Researcher: The target is a polymer-forming cytoskeletal protein from unclassified Flavobacteriaceae: MNNSEISGRYSHIESTTKFKGDIISDADFRIDGELDGNIKTKGKLIVGKSGKLNGTIECDAADIEGLVNGTLKVTNTLSLKSSSKIDGDIYIGKLIVEGGAKFNANCSMRSADRNALKNISKFAKPHEKTA

The starting nanobody, numbered sequentially, is: QVQLQESGGGSVQAGGSLRLSCVASGSIFFIFLMDWYRQAPGKQRELVAGIDFLDTTEYGDFVKGRFTISRDNAKNTVYLQMDSLKPEDTAVYYCAADIAPKGQDGELYWGHGTQVTVSS

Backbone model:
């Protein structure tokens, strides 16, 4: 067990490391090596320029410089840097894309209406949005 | 085709407990978050608790320590454990969820509500 990652708020997969499996963390996390699997963190995920991920990312925010094949689920901001390449599906709150970034992905944005819900006197119809 | 169904409401005496459940069903591809709101007669809806897909929680100021939100991702279900209930907690409690169908943005869906009544 790698419990040193729990005591720190920063963890990473170095460029020389290839990991197959699932990672769960509360801390910020950086991937410069290769991950074949899933990562879930409540913090920020950085996939560095040499980083490669095949699988699913779940995180609060992400900066992508490298390669992701699979699914990105990001509560808040996904930032795709100019060297990034994304193939798959993206579920996000906000998307920032630098020129040069490549993505072939379906994008689903979180509804902006939650803040309006906290302050509203008006309702959407409860329950049905599609037939 | 997405539906939210609340259950677990009812009447209790002050100091009592209730557990609300909300099940999401239908054409669900991804759930960003699930919330509980409440509305008493003549008042606006207010957030009681929310939980997102990272299990990050948020609570209304009036809740502080008395209610706990949790979820069962495998069942698309959110729960609200309500302890130390007060008469002022009397309201209709609504489940709401930000759900994305395949290939579409998230939208807010609402349940029909469940009545909670807390008597002295």
């Amino acid at each position: 067990m790698n419990n040193s990652e729990i005591s720190g708020r920063y963890s990473h997969i170095e460029s020389t490391t290839k990991f197959k499996g699932d990672i769960i963390s509360d801390a910020d996390f950086r991937i410069d090596g290769e991950l074949d699997g899933n990562i879930k963190t409540k913090g920020k995920l950085i996939v560095g320029k040499s980083g490669k991920l095949n699988g699913t990312i779940e995180c609060d925010a992400a900066d992508i410089e490298g390669l992701v094949n699979g699914t990105l689920k990001v509560t808040n901001t996904l930032s795709l840097k100019s060297s990034s390449k994304i193939d798959g599906d993206i579920y996000i709150g906000k998307l920032i894309v630098e020129g040069g970034a490549k993505f072939n992905a379906n994008c689903s944005m979180r509804s902006a209406d939650r803040n309006a819900l906290k302050n509203i006197s008006k309702f959407a119809k409860p329950h049905e949005k599609t037939a | 085709q997405v539906q939210l169904q609340e259950s677990g409401g009812g009447s209790v005496q002050a100091g009592g407990s209730l557990r609300l459940s909300c099940v999401a069903s239908g054409s669900i591809f991804f759930i960003f978050l699930m919330d509980w709101y409440r509305q008493a007669p003549g008042k606006q809806r207010e957030l009681v608790a929310g939980i997102d897909f990272l299990d990050t929680t948020e609570y209304g100021d009036f809740v502080k320590g008395r209610f706990t939100i949790s979820r069962d991702n495998a069942k698309n279900t959110v729960y609200l454990q309500m302890d130390s209930l007060k008469p002022e907690d009397t309201a209709v409690y609504y489940c709401a969820a930000d759900i994305a169908p395949k290939g579409q943005d998230g939208e807010l869906y609402w349940g029909h509500g469940t009545q909670v009544t807390v008597s002295s």

Modeller: All structures and outcomes here are predicted by a model, and real binding may differ.

Researcher: In the binder, F30 packs against target K73 and Y91, D52 grazes target T75, and D98 and D105 hydrogen-bond to the target backbone at S111 and M109. Would F30Y, D52S, D98R and D105S together change binding?

Modeller: Yes, predicted binding is far weaker, with no reliable pose to explain why. The starting design remains the template, which is replaced only when a variant beats it.

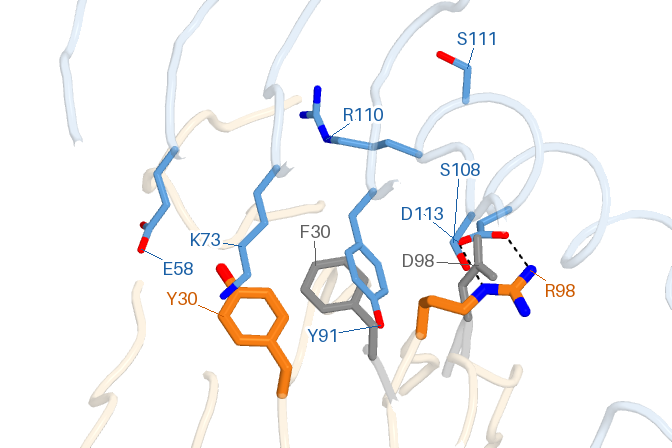
D98R and F30Y near target K73, Y91, R110 and S111, with old side chains gray, new ones orange and target residues blue. The close-ups each come from a single predicted structure, whose polar contacts are dashed; the text counts only contacts that most of the models share.

Researcher: Binder L33, in CDR1, rests against target R114. Might L33W bind more poorly?

Modeller: No, it should bind better, and it becomes the template. Tryptophan keeps that contact, perhaps offering arginine a favorable aromatic face.

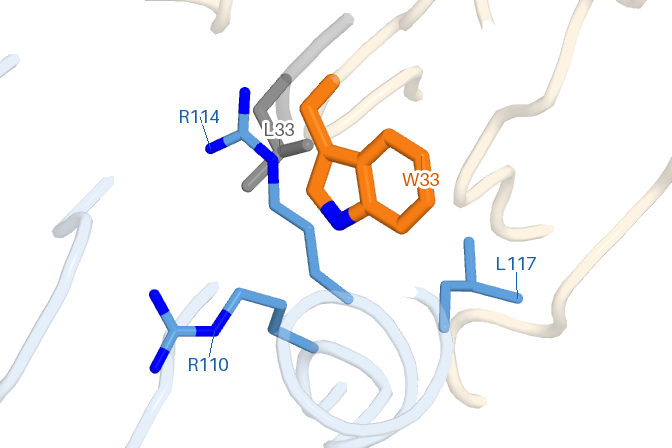
L33W beside target R110, R114 and L117.

Researcher: Evaluate F30N with L108F. Binder F30 touches target K73 and Y91, and binder L108 touches target D113 and L117.

Modeller: It probably falls far below the template. Asparagine adds a hydrogen bond to target K73 and phenylalanine reaches target R114, so the contacts don't explain the drop.

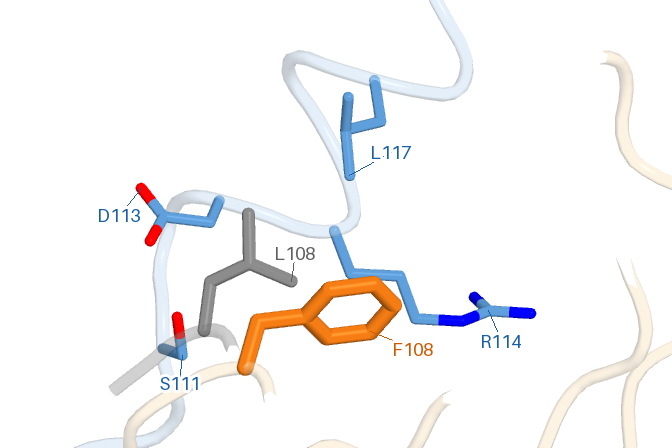
L108F near target D113, R114 and L117.

Researcher: Would F29I, F30V, W33Q and Q104D alter binding? Both phenylalanines contact target Y91, the tryptophan meets target R114, and the glutamine's backbone bonds to target S108.

Modeller: Yes, it is expected to weaken. Binder Q33 gains a hydrogen bond to target R110, but binder V30 misses target K73, and packing on target I92 and L117 is reduced. Shrinking the aromatics may contribute.

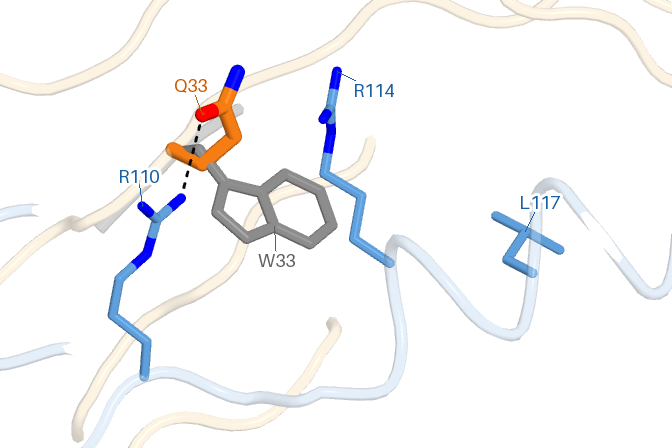
W33Q near target R110, R114 and L117.

Researcher: Might F29E, F30W, G50P and L108Y bind less well? The phenylalanines lie against target Y91, the glycine brushes target R114, and the leucine contacts target D113 and L117.

Modeller: Yes, poorer binding is expected. Binder E29 hydrogen-bonds to target Y91, while binder Y108 trades target D113 for R114. The pose also shifts, and no single edit can be blamed.

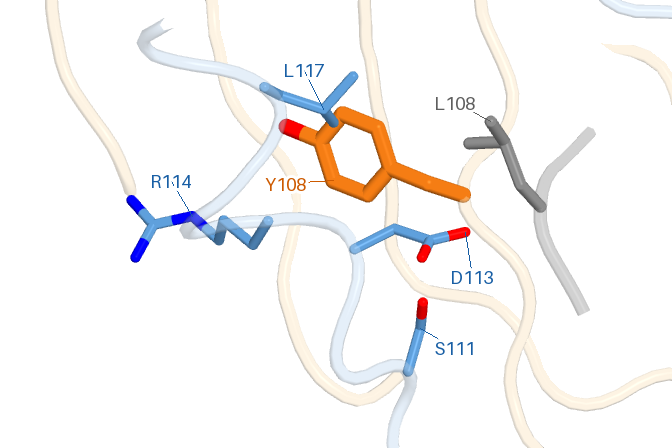
L108Y beside target D113, R114 and L117.

Researcher: Assess D52I, D55N, T56F and G106S. Binder D52 and T56 only skim the target, binder D55 forms a salt bridge with target K40, and binder G106 bonds backbone to backbone with target M109.

Modeller: It probably underperforms the template badly, and no dependable pose emerges. Removing the charge that pairs with target K40 is one possible cause.

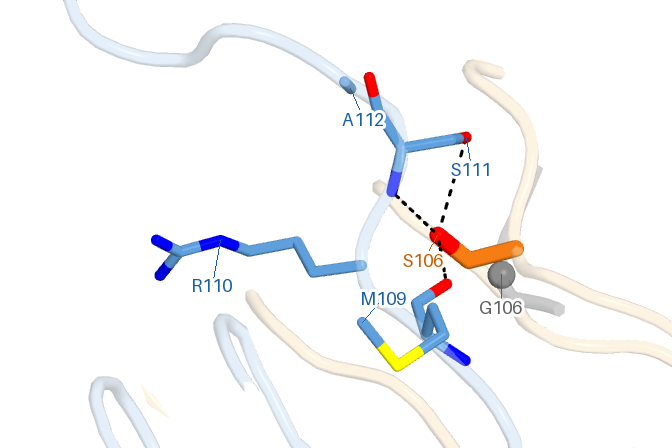
G106S near target M109, R110 and S111.

Researcher: Would F29Y, F32M, D55E and G106E make a difference? Binder F29 touches target Y91, and binder F32 nestles against target Y91, I92, M109 and R110. The other two hold target K40 and M109.

Modeller: Yes, modelled binding is much weaker. Methionine keeps only target R110, the salt bridge disappears, and CDR3 loses hydrogen bonds to target S108 and M109. Those losses plausibly outweigh the new packing elsewhere.

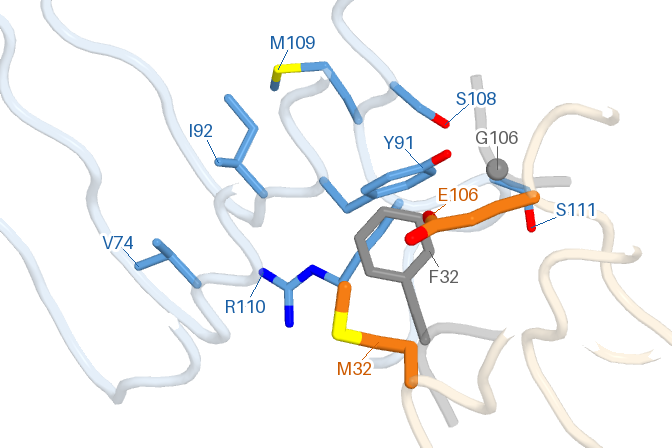
F32M and G106E among target Y91, I92, M109 and R110.

Researcher: Binder D98 packs on target S111 and bonds to its backbone. Might D98S alone bind more poorly?

Modeller: Yes, that is the prediction. Serine keeps the backbone bond and adds another to the same residue, but loses the packing. With target R110 nearby, the negative charge may matter too.

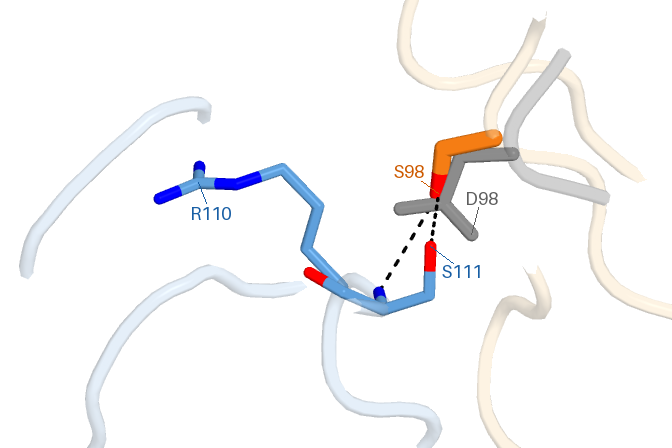
D98S beside target R110 and S111.

Researcher: Evaluate L54G. This CDR2 leucine packs against target K40, E58, C59 and D60.

Modeller: It likely ranks far below the template. Glycine merely grazes target T75, and binder D55 loses its salt bridge to target K40. The leucine seems to anchor the loop, since even charged target residues offer carbon chains to pack against.

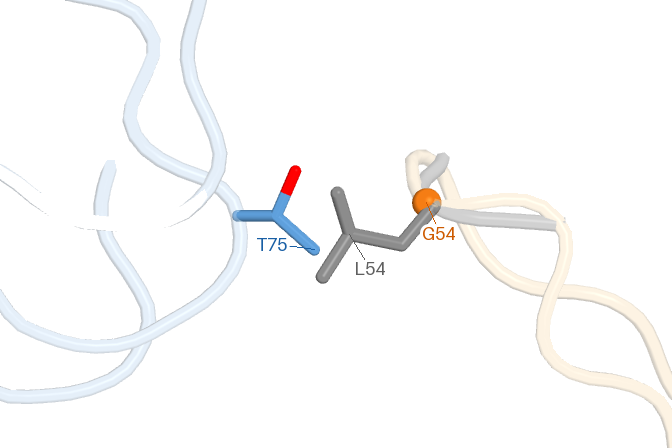
L54G near target T75, with the old binder laid onto the new pose.

Researcher: Would W33A, D98E, K102R and Q104V change binding? The tryptophan touches target R114, the aspartate holds target S111, the lysine has no stable partner, and the glutamine's backbone bonds to target S108.

Modeller: Yes, predicted binding is stronger, making this the template. Binder E98 forms a salt bridge with target R110, and binder R102 forms one with target D89. Alanine and valine retain the old contacts, and the backbones of binder P101 and G103 now bond to target S108. Better CDR3 pairing may offset some lost CDR1 packing, though no edit is isolated.

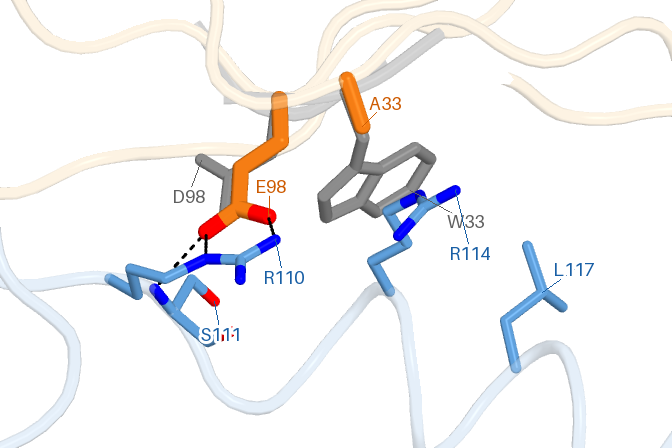
D98E and W33A near target R110, S111 and R114.

Researcher: Binder F53 lies across target E58, K73, V74 and T75, while binder A100 lightly touches target Y91 and S108. Might F53K with A100Y bind worse?

Modeller: Yes, far poorer binding is expected, without a trustworthy pose. Lysine may be a poor substitute for a broad ring, or tyrosine may crowd CDR3.

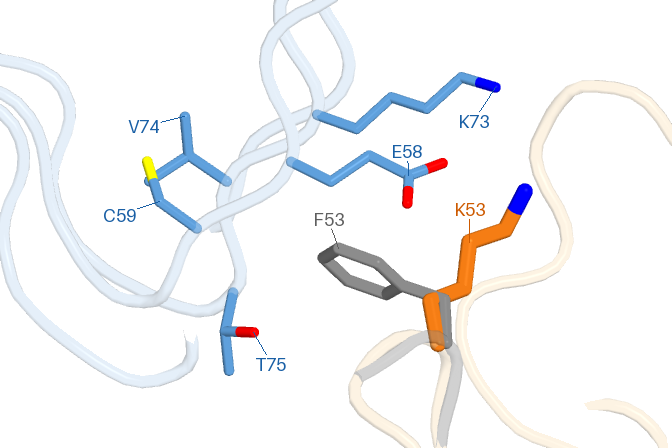
F53K near target E58, K73, V74 and T75, with the variant laid onto the earlier pose.

Researcher: Evaluate I28D with G106A. The isoleucine makes no lasting contact, and the glycine pairs with the backbone of target M109.

Modeller: It probably outperforms the template, and so replaces it. Alanine preserves the backbone bond and adds packing on target R110, a plausible source of the gain. The aspartate has no steady partner, but could still contribute.

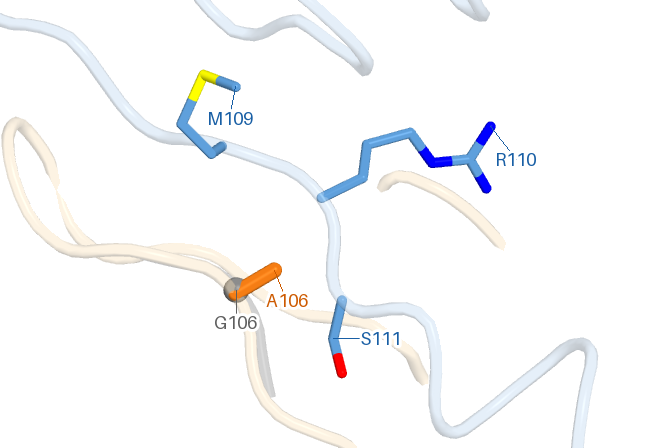
G106A beside target M109, R110 and S111.

Researcher: Would F30Y and F32Y affect binding? Both rings touch target Y91, the first also meeting target K73 and the second target R110.

Modeller: Yes, it is predicted to weaken greatly. The packing persists, and binder Y32 adds hydrogen bonds to the target backbone at I92 and S108. The contacts don't account for this, though burying hydroxyls can be costly.

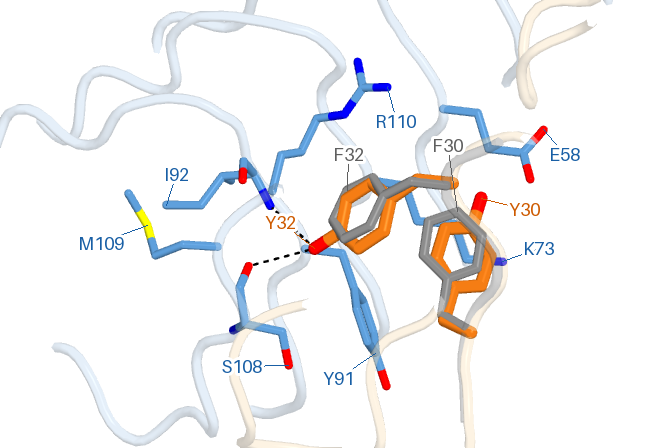
F30Y and F32Y among target K73, Y91, I92, S108 and R110.

Researcher: Might F53I with A100T bind more poorly? The phenylalanine spans target E58, K73, V74 and T75, and the alanine now packs on target Y91.

Modeller: Yes, it should bind much worse. Threonine keeps its contact, but isoleucine loses target E58 and V74 while gaining a backbone bond to target K40. A branched chain may cover this patch less well than a flat ring.

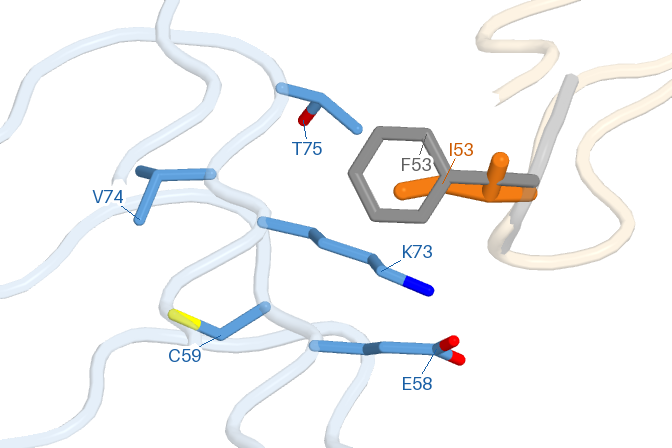
F53I near target E58, K73, V74 and T75.

Researcher: Assess A33G, F53M, R102K and V104Q. The alanine touches target R114, the phenylalanine covers that same patch, the arginine contacts target D89 and N106, and the valine's backbone bonds to target S108.

Modeller: It probably trails the template by a wide margin. Glutamine keeps its bond, but glycine and lysine have no stable contacts and methionine misses target V74. Several losses may add up.

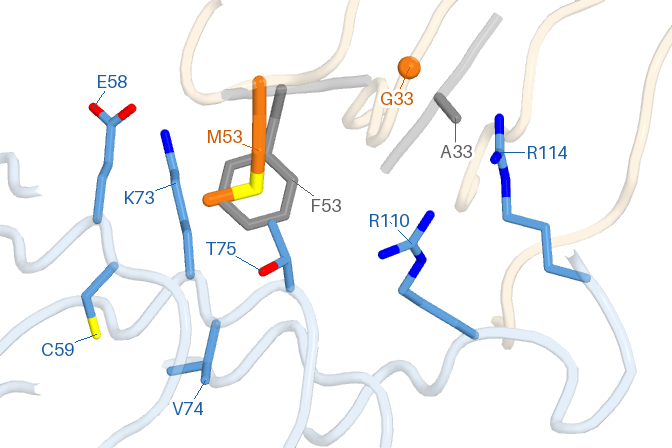
F53M and A33G near target E58, K73, V74, T75 and R114.

Researcher: Binder G103 bonds to target S108 through its backbone. Would G103L bind any differently?

Modeller: Yes, more weakly in the prediction. Leucine packs on target N106, but both this position and binder P101 lose their bonds to target S108. Glycine's flexibility may let the loop lie close.

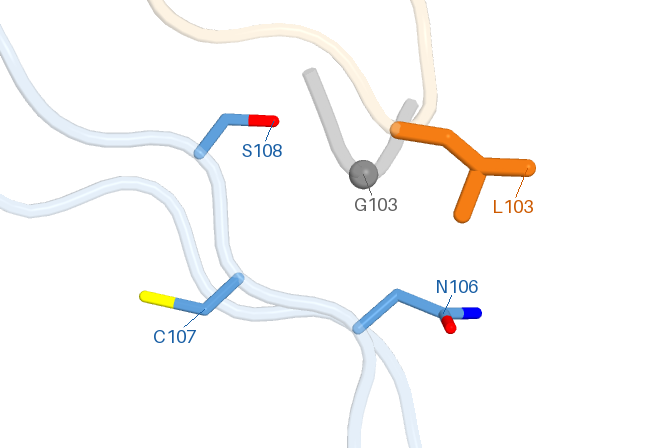
G103L beside target N106, C107 and S108.

Researcher: Which design is best overall?

Modeller: The template carrying I28D, L33A, D98E, K102R, Q104V and G106A, which has a confident modelled interface and is predicted to bind far better than the start: QVQLQESGGGSVQAGGSLRLSCVASGSDFFIFAMDWYRQAPGKQRELVAGIDFLDTTEYGDFVKGRFTISRDNAKNTVYLQMDSLKPEDTAVYYCAAEIAPRGVDAELYWGHGTQVTVSS

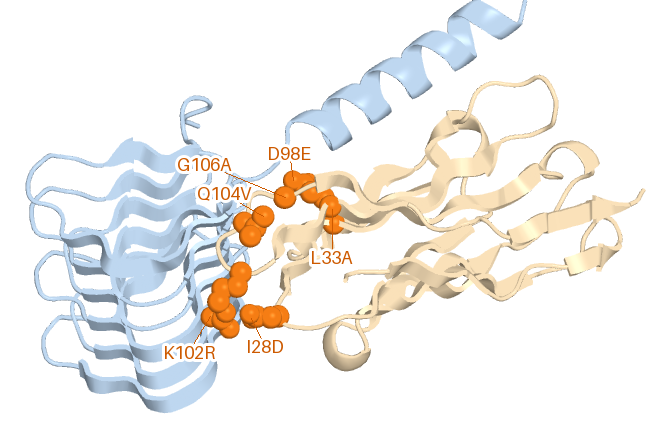
The final complex, target pale blue and binder pale orange, with side chains that differ from the start as orange spheres.

Researcher: What does this target want from a binder?

Modeller: The predictions favor nonpolar packing supported by paired charges. Binder F30 and F32 flank target Y91, binder F53 covers target K73 to T75, and binder L54 rests on target E58 to D60. Acids at binder 35, 55 and 98 meet target R114, K40 and R110, while arginine at binder 102 meets target D89. CDR3 bonds to target S108 and M109, with glycine favored at binder 103 and alanine at 106. Tryptophan and alanine both appear in improved variants at binder 33.

The predictions argue against removing the leucine at binder 54, putting serine at 98 or adding bulk at 103. Every variant replacing binder F30, F32 or F53 also fares worse, though always with other edits present. Extra hydrogen bonds alone are no sign of better predicted binding.